# Reshaping a minibinder for an Arthrobacter STAS/SEC14 protein

The surface this binder covers is part helix and part loop. A helical stretch offers proline, valine, isoleucine and phenylalanine side chains, neighbouring loops expose backbone and a glutamate, and arginines add positive charge. It belongs to a STAS/SEC14 domain-containing protein from Arthrobacter, and the binder is a helical miniprotein of 83 residues.

Target sequence: MAPDGHIVLVLPPGEVVTGTMAAAANDEVGRLAGIRKMPMLLVLTGVEAVTRSARTVFSSAQSLAAVAVLGMTPVDRVIANFLLGGTVQPCPTRYFSSEQEALGWLKRKSVA

Starting binder: GPSQEEIEEIFTPLFFLASDSVPLERQTRRAFELLMAGDLARYRREAAALLKDIAAHVAASDSPEMKRVYEENKDRFERLARQ

Here is the predicted structure of the unmutated complex.
Amino acid sequence: MAPDGHIVLVLPPGEVVTGTMAAAANDEVGRLAGIRKMPMLLVLTGVEAVTRSARTVFSSAQSLAAVAVLGMTPVDRVIANFLLGGTVQPCPTRYFSSEQEALGWLKRKSVA
Amino acid sequence: GPSQEEIEEIFTPLFFLASDSVPLERQTRRAFELLMAGDLARYRREAAALLKDIAAHVAASDSPEMKRVYEENKDRFERLARQ
Repeated sequence: MAPDGHIVLVLPPGEVVTGTMAAAANDEVGRLAGIRKMPMLLVLTGVEAVTRSARTVFSSAQSLAAVAVLGMTPVDRVIANFLLGGTVQPCPTRYFSSEQEALGWLKRKSVA
Repeated sequence: GPSQEEIEEIFTPLFFLASDSVPLERQTRRAFELLMAGDLARYRREAAALLKDIAAHVAASDSPEMKRVYEENKDRFERLARQ
């Protein structure tokens, strides 16, 4: 948990993110957030792929205050587009290729 | 040629169609990376194989959503594969 009260979730670079992995990540995020709506930095930099089952699990997650999705390369952006584009997101969600911009955006969302 | 943004917009539904098959997701990623690197000779071969495999995958699927996404985009996929 960063000093500004946001959650950091790092997806494993070089791996395929499965529904089982997504469920474990959502459980941990839920534990960290408790009953508050928390902003989150989701790092997907270097992730090989995200399965349909993983997307379904992430899209059903408890409401967060905001999600900044961080990647680096054009393929990271396409994977992020797939992850976010199939459902209505329950909170403000935005892709960034700069960690500084992502954190700045989240700071504006960190007040609950 | 198409912009990076246009390429990303066309590849997003390709990743969706591949998203229940890890080998197809890897194949889709490879084609995308070849195109972004400008390796058009390898890209054209990889993209032709990818579209054949995607079409077969969609044909075998019972998902109306997959069939709809494929039909809505297949002309765009074919044009992009000829880059």

All structures and binding effects here are computed predictions, not laboratory measurements. Each mutant is compared with the parent sequence, meaning the best design so far.

## Glu8→Asp

Q: Glu8, in binder helix 1, forms a salt bridge with target Arg77 and rests against Val78. What does a shorter acid do?

A: Predicted binding is reduced, and the binder's placement becomes uncertain. Aspartate keeps the charge but may lack the reach to pair with Arg77.

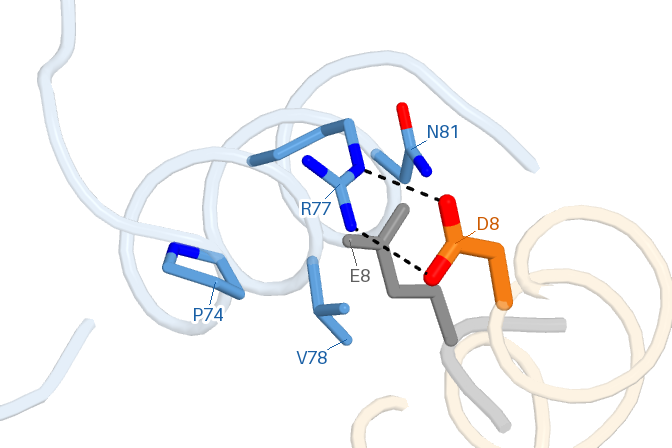
Glu8→Asp, with the old side chain in gray, the new one in orange, and target Pro74, Arg77, Val78 and Asn81 in blue. The close-ups each come from a single predicted structure, whose polar contacts are dashed; only those that persist from model to model count as bonds in the text.

## Arg29→His

Q: Arg29, in binder helix 2, hydrogen-bonds to the backbone of target Val47 and Glu48 and touches Val75. How does histidine compare?

A: Predicted affinity increases greatly, and this mutant becomes the parent sequence. His29 keeps the Glu48 backbone bond and the Val75 contact. Binder Phe15 gains target Val75 and Ile79, and binder Arg26 gains Val16, while Thr12 and Phe16 ease away from target Asn81 and Arg55, respectively. The compact ring may let its neighbours settle onto the hydrophobic surface.

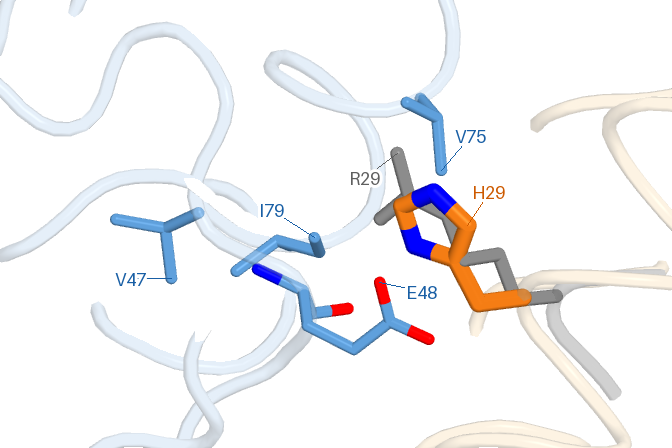
Arg29→His beside target Val47, Glu48, Val75 and Ile79.

## Glu8→Trp

Q: Can a large aromatic ring replace binder Glu8 against target Arg77 and Val78?

A: The substitution is predicted to weaken binding sharply, and no reliable arrangement emerges. Tryptophan cannot form the salt bridge, and its bulk may add crowding.

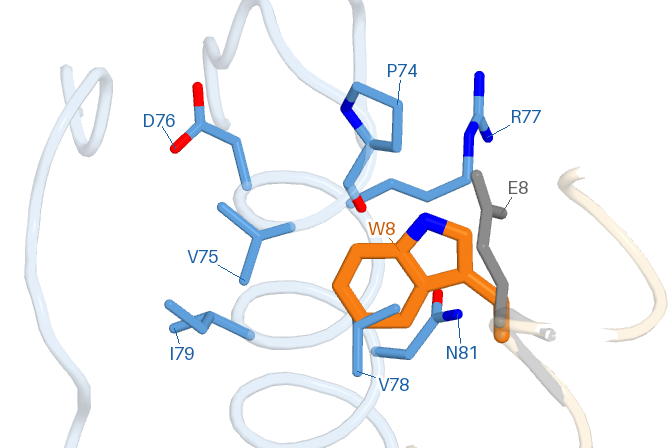
Glu8→Trp laid onto the parent's pose, near target Pro74, Arg77, Val78 and Asn81.

## Met66→Phe

Q: Met66, in binder helix 4, leans on target Arg52. What happens with phenylalanine?

A: Predicted affinity decreases steeply. The modelled complex is too uncertain to show why, though a rigid ring may not fit where flexible methionine does.

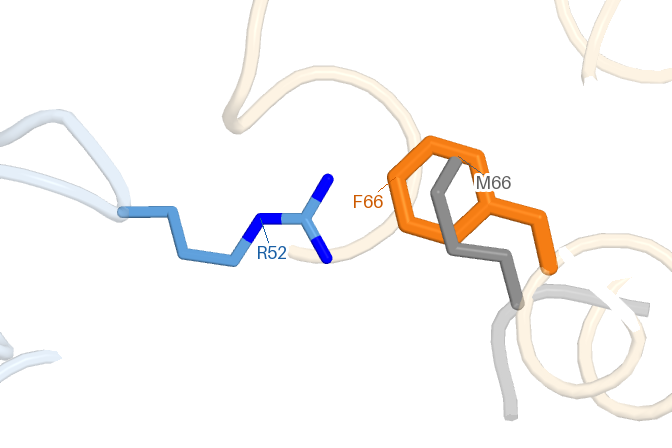
Met66→Phe next to target Arg52.

## Thr12→Trp

Q: Thr12, in binder helix 1, only grazes target Val78 and Asn81. What does a much larger side chain bring?

A: Predicted binding is greatly reduced. Yet Trp12 hydrogen-bonds to the backbone of target Asn81 and lies against Asn81 and Phe82, so the contacts do not explain the loss.

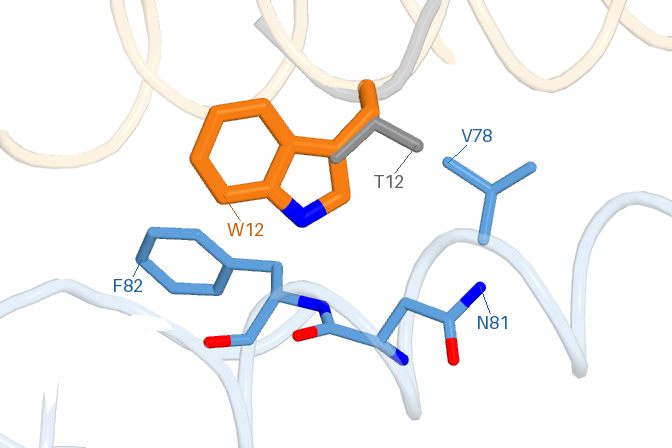
Thr12→Trp with target Val78, Asn81 and Phe82.

## Glu25→Lys

Q: Glu25, in binder helix 2, sits against Ala49 in a target loop. What follows from reversing its charge?

A: Predicted affinity decreases markedly, leaving no dependable binding geometry. One possibility is that lysine's positive charge is unwelcome near target Arg52.

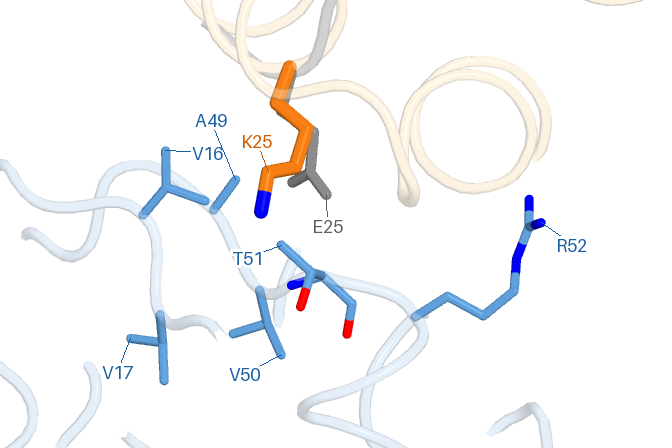
Glu25→Lys laid onto the parent's pose, near target Val16, Ala49, Thr51 and Arg52.

## Phe32→Leu

Q: Phe32, in binder helix 2, covers target Pro74, Val75 and Val78. How does a smaller hydrophobic residue fare?

A: Leucine is predicted to weaken binding. It reaches the valines but loses Pro74, and binder Phe15 and His29 both lose target Val75. New hydrogen bonds from binder Gln4 and Glu8 apparently do not make up for the thinner hydrophobic cover.

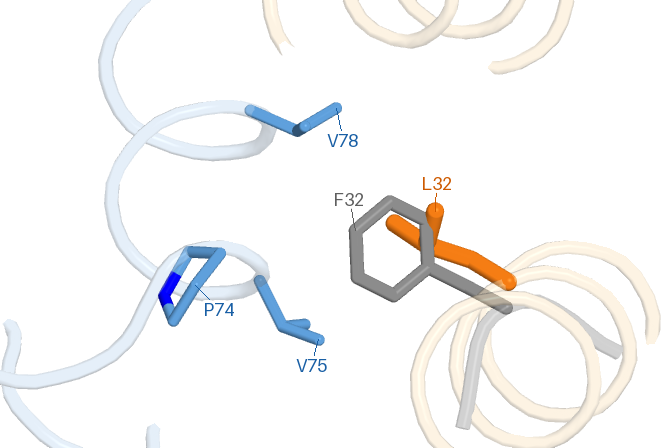
Phe32→Leu beside target Pro74, Val75 and Val78.

## Arg26→Tyr

Q: Arg26, in binder helix 2, touches target Val16 and forms a salt bridge with Glu48. Can tyrosine take its place?

A: Predicted binding is strongly reduced. Tyr26 finds no lasting partner, the binder shifts, and binder Glu8 loses its salt bridge with target Arg77. This suggests that the link to Glu48 helps position the whole binder.

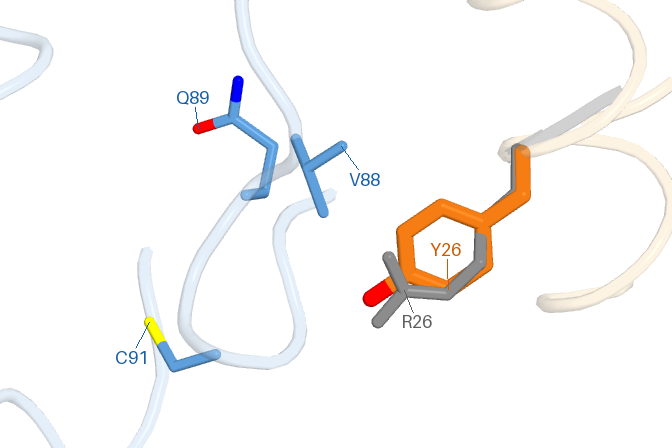
Arg26→Tyr with the old binder laid onto the new pose, near target Val88, Gln89 and Cys91.

## Glu25→Tyr

Q: What if binder Glu25, resting on target Ala49, becomes a neutral aromatic residue?

A: The result is a large decrease in predicted affinity, with no well-defined placement. The ring may be too bulky for the space beside this loop.

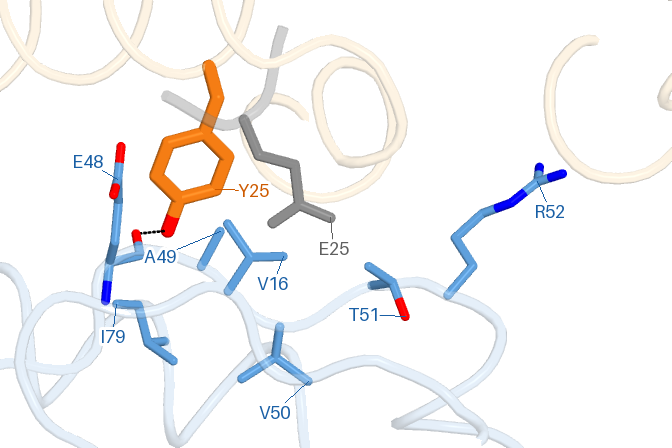
Glu25→Tyr among target Val16, Glu48, Ala49, Thr51 and Arg52.

## Phe16→Met

Q: In binder helix 1, Phe16 meets target Phe82 and makes a backbone hydrogen bond to Arg52. Does swapping the ring for methionine matter?

A: Predicted binding is essentially unchanged, and the parent sequence keeps Phe16. Met16 loses the hydrogen bond but still meets Phe82, so a flexible hydrophobic chain seems sufficient.

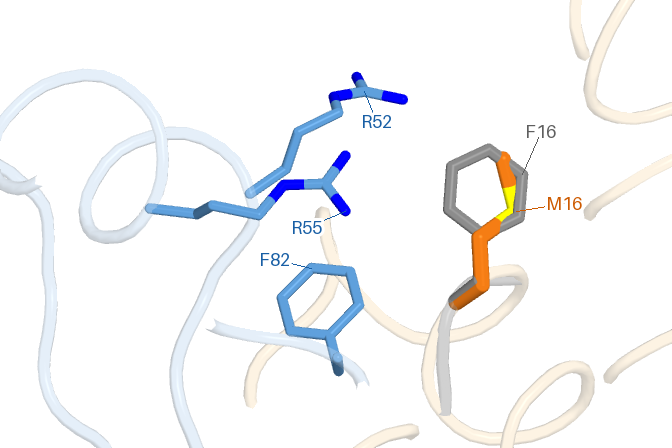
Phe16→Met with target Arg52, Arg55 and Phe82.

## Glu33→Tyr

Q: Glu33, in binder helix 2, just brushes target Val75. What does tyrosine do at this edge?

A: It is predicted to weaken binding severely. The binder cannot be placed with confidence, and the faint original contact offers no clear explanation.

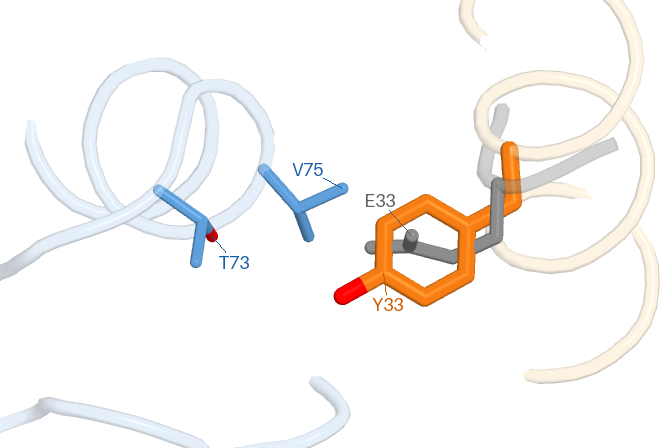
Glu33→Tyr near target Thr73 and Val75.

## Glu8→Arg

Q: Binder Glu8 pairs with target Arg77 and touches Val78. How does a long, positive side chain behave here?

A: Predicted affinity decreases sharply, and the docking is unresolved. Repulsion from Arg77 probably replaces attraction. Taken with aspartate and tryptophan, this suggests that both charge and length matter.

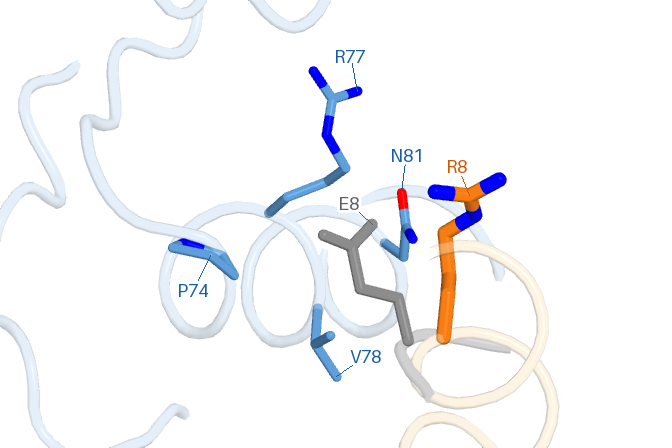
Glu8→Arg laid onto the parent's pose, near target Pro74, Arg77, Val78 and Asn81.

## Arg26→His

Q: Can histidine stand in for binder Arg26, which lies on target Val16 and pairs with Glu48?

A: Predicted binding is reduced. His26 still touches both, and binder Glu25 gains Val16, but a hydrogen bond replaces the salt bridge. Keeping some link to Glu48 may be why histidine costs less than tyrosine.

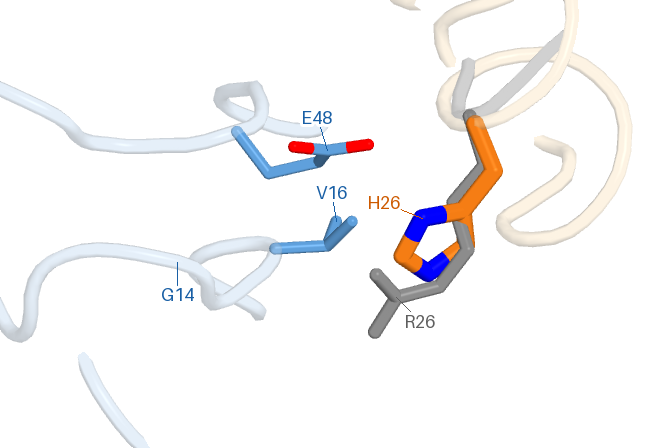
Arg26→His beside target Gly14, Val16 and Glu48.

## Glu25→Leu

Q: What happens when a branched hydrophobic residue replaces binder Glu25 against target Ala49?

A: Predicted binding is improved, and Leu25 joins His29 in the parent sequence. It keeps Ala49 and adds target Thr51. Leucine plausibly suits these small residues by offering nonpolar surface without lysine's charge or tyrosine's bulk.

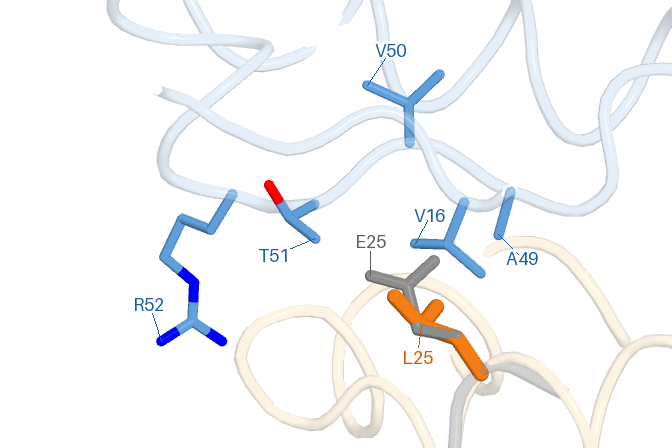
Glu25→Leu with target Val16, Ala49, Val50, Thr51 and Arg52.

## Arg82→Gln

Q: Arg82, in binder helix 4, has no persistent contact with the target. Does removing its charge have an effect?

A: Predicted binding is about the same, so Arg82 stays. Glutamine also makes no regular contact, consistent with a position outside the interface.

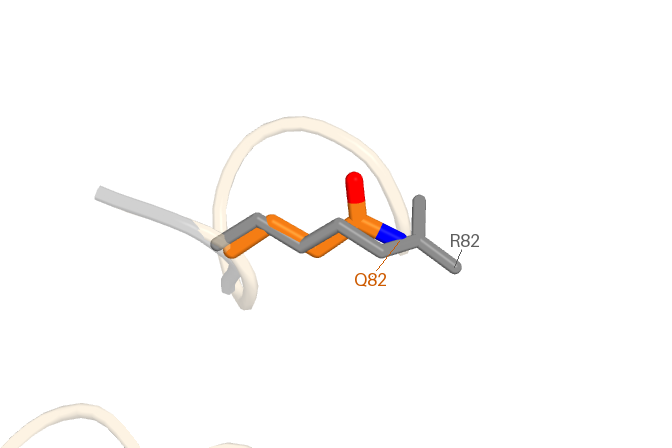
Arg82→Gln, with no target residue close enough to draw.

## Pro13→Leu

Q: Pro13 lies within binder helix 1 and does not consistently touch the target. What does leucine change?

A: The substitution is predicted to strengthen binding and is carried forward. Leu13 has no stable target contact either, but binder Thr12 now meets target Asn81 and Phe82. Binder Phe15 trades target Val75 for Ala49, and binder Gln4 leaves Pro74. Proline disrupts helical hydrogen bonding, so replacing it may let the helix seat differently.

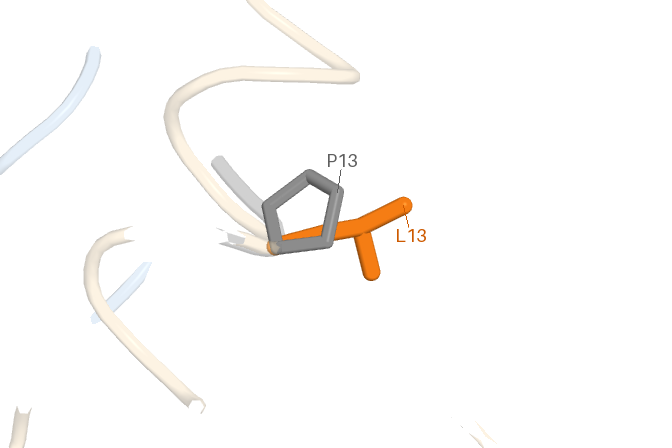
Pro13→Leu, with no target residue close enough to draw.

## Pro13→Leu + Glu25→Leu + Arg29→His

The best design combines these substitutions. Its predicted binding is greatly improved over the start, and its interface is modelled with confidence.

Final binder: GPSQEEIEEIFTLLFFLASDSVPLLRQTHRAFELLMAGDLARYRREAAALLKDIAAHVAASDSPEMKRVYEENKDRFERLARQ

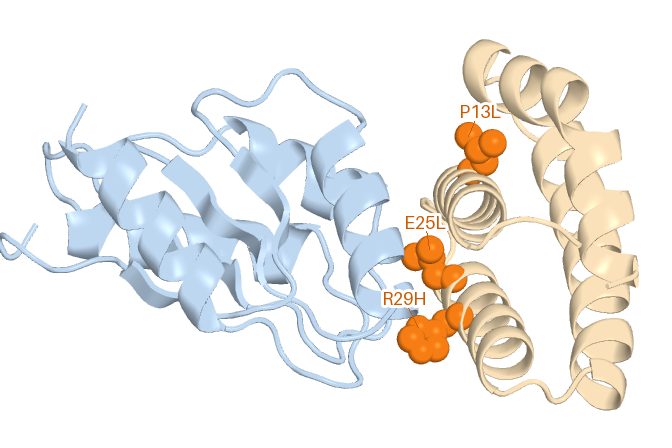
The whole complex, with the target in pale blue, the binder in pale orange, and binder Leu13, Leu25 and His29 as orange spheres.

## What this target wants from a binder

The predictions favor a hydrophobic centre flanked by matched charges. Binder Phe15, Phe32 and Met36 cover the target patch of Pro74, Val75, Val78 and Ile79, with phenylalanine preferred over leucine at position 32. Either phenylalanine or methionine at position 16 serves against target Phe82. Around this centre, binder Glu8 pairs with target Arg77, and binder Arg26 with target Glu48. Binder Ser19 and Asp20 hold target Arg52 through hydrogen bonding and a salt bridge, though no mutant tests them, or Phe15 and Met36.

Along the target loop, the models prefer moderately sized binder residues: histidine at 29 for the Glu48 backbone, and leucine at 25 for Ala49 and Thr51. Within helix 1, they favor leucine over proline at 13.

They argue against shortening or reversing the acid at binder position 8, giving up the salt bridge at 26, and placing lysine at 25. Added bulk is no shortcut either, since the large aromatic residues tried at 8, 12, 25, 26, 33 and 66 all sharply reduce predicted binding.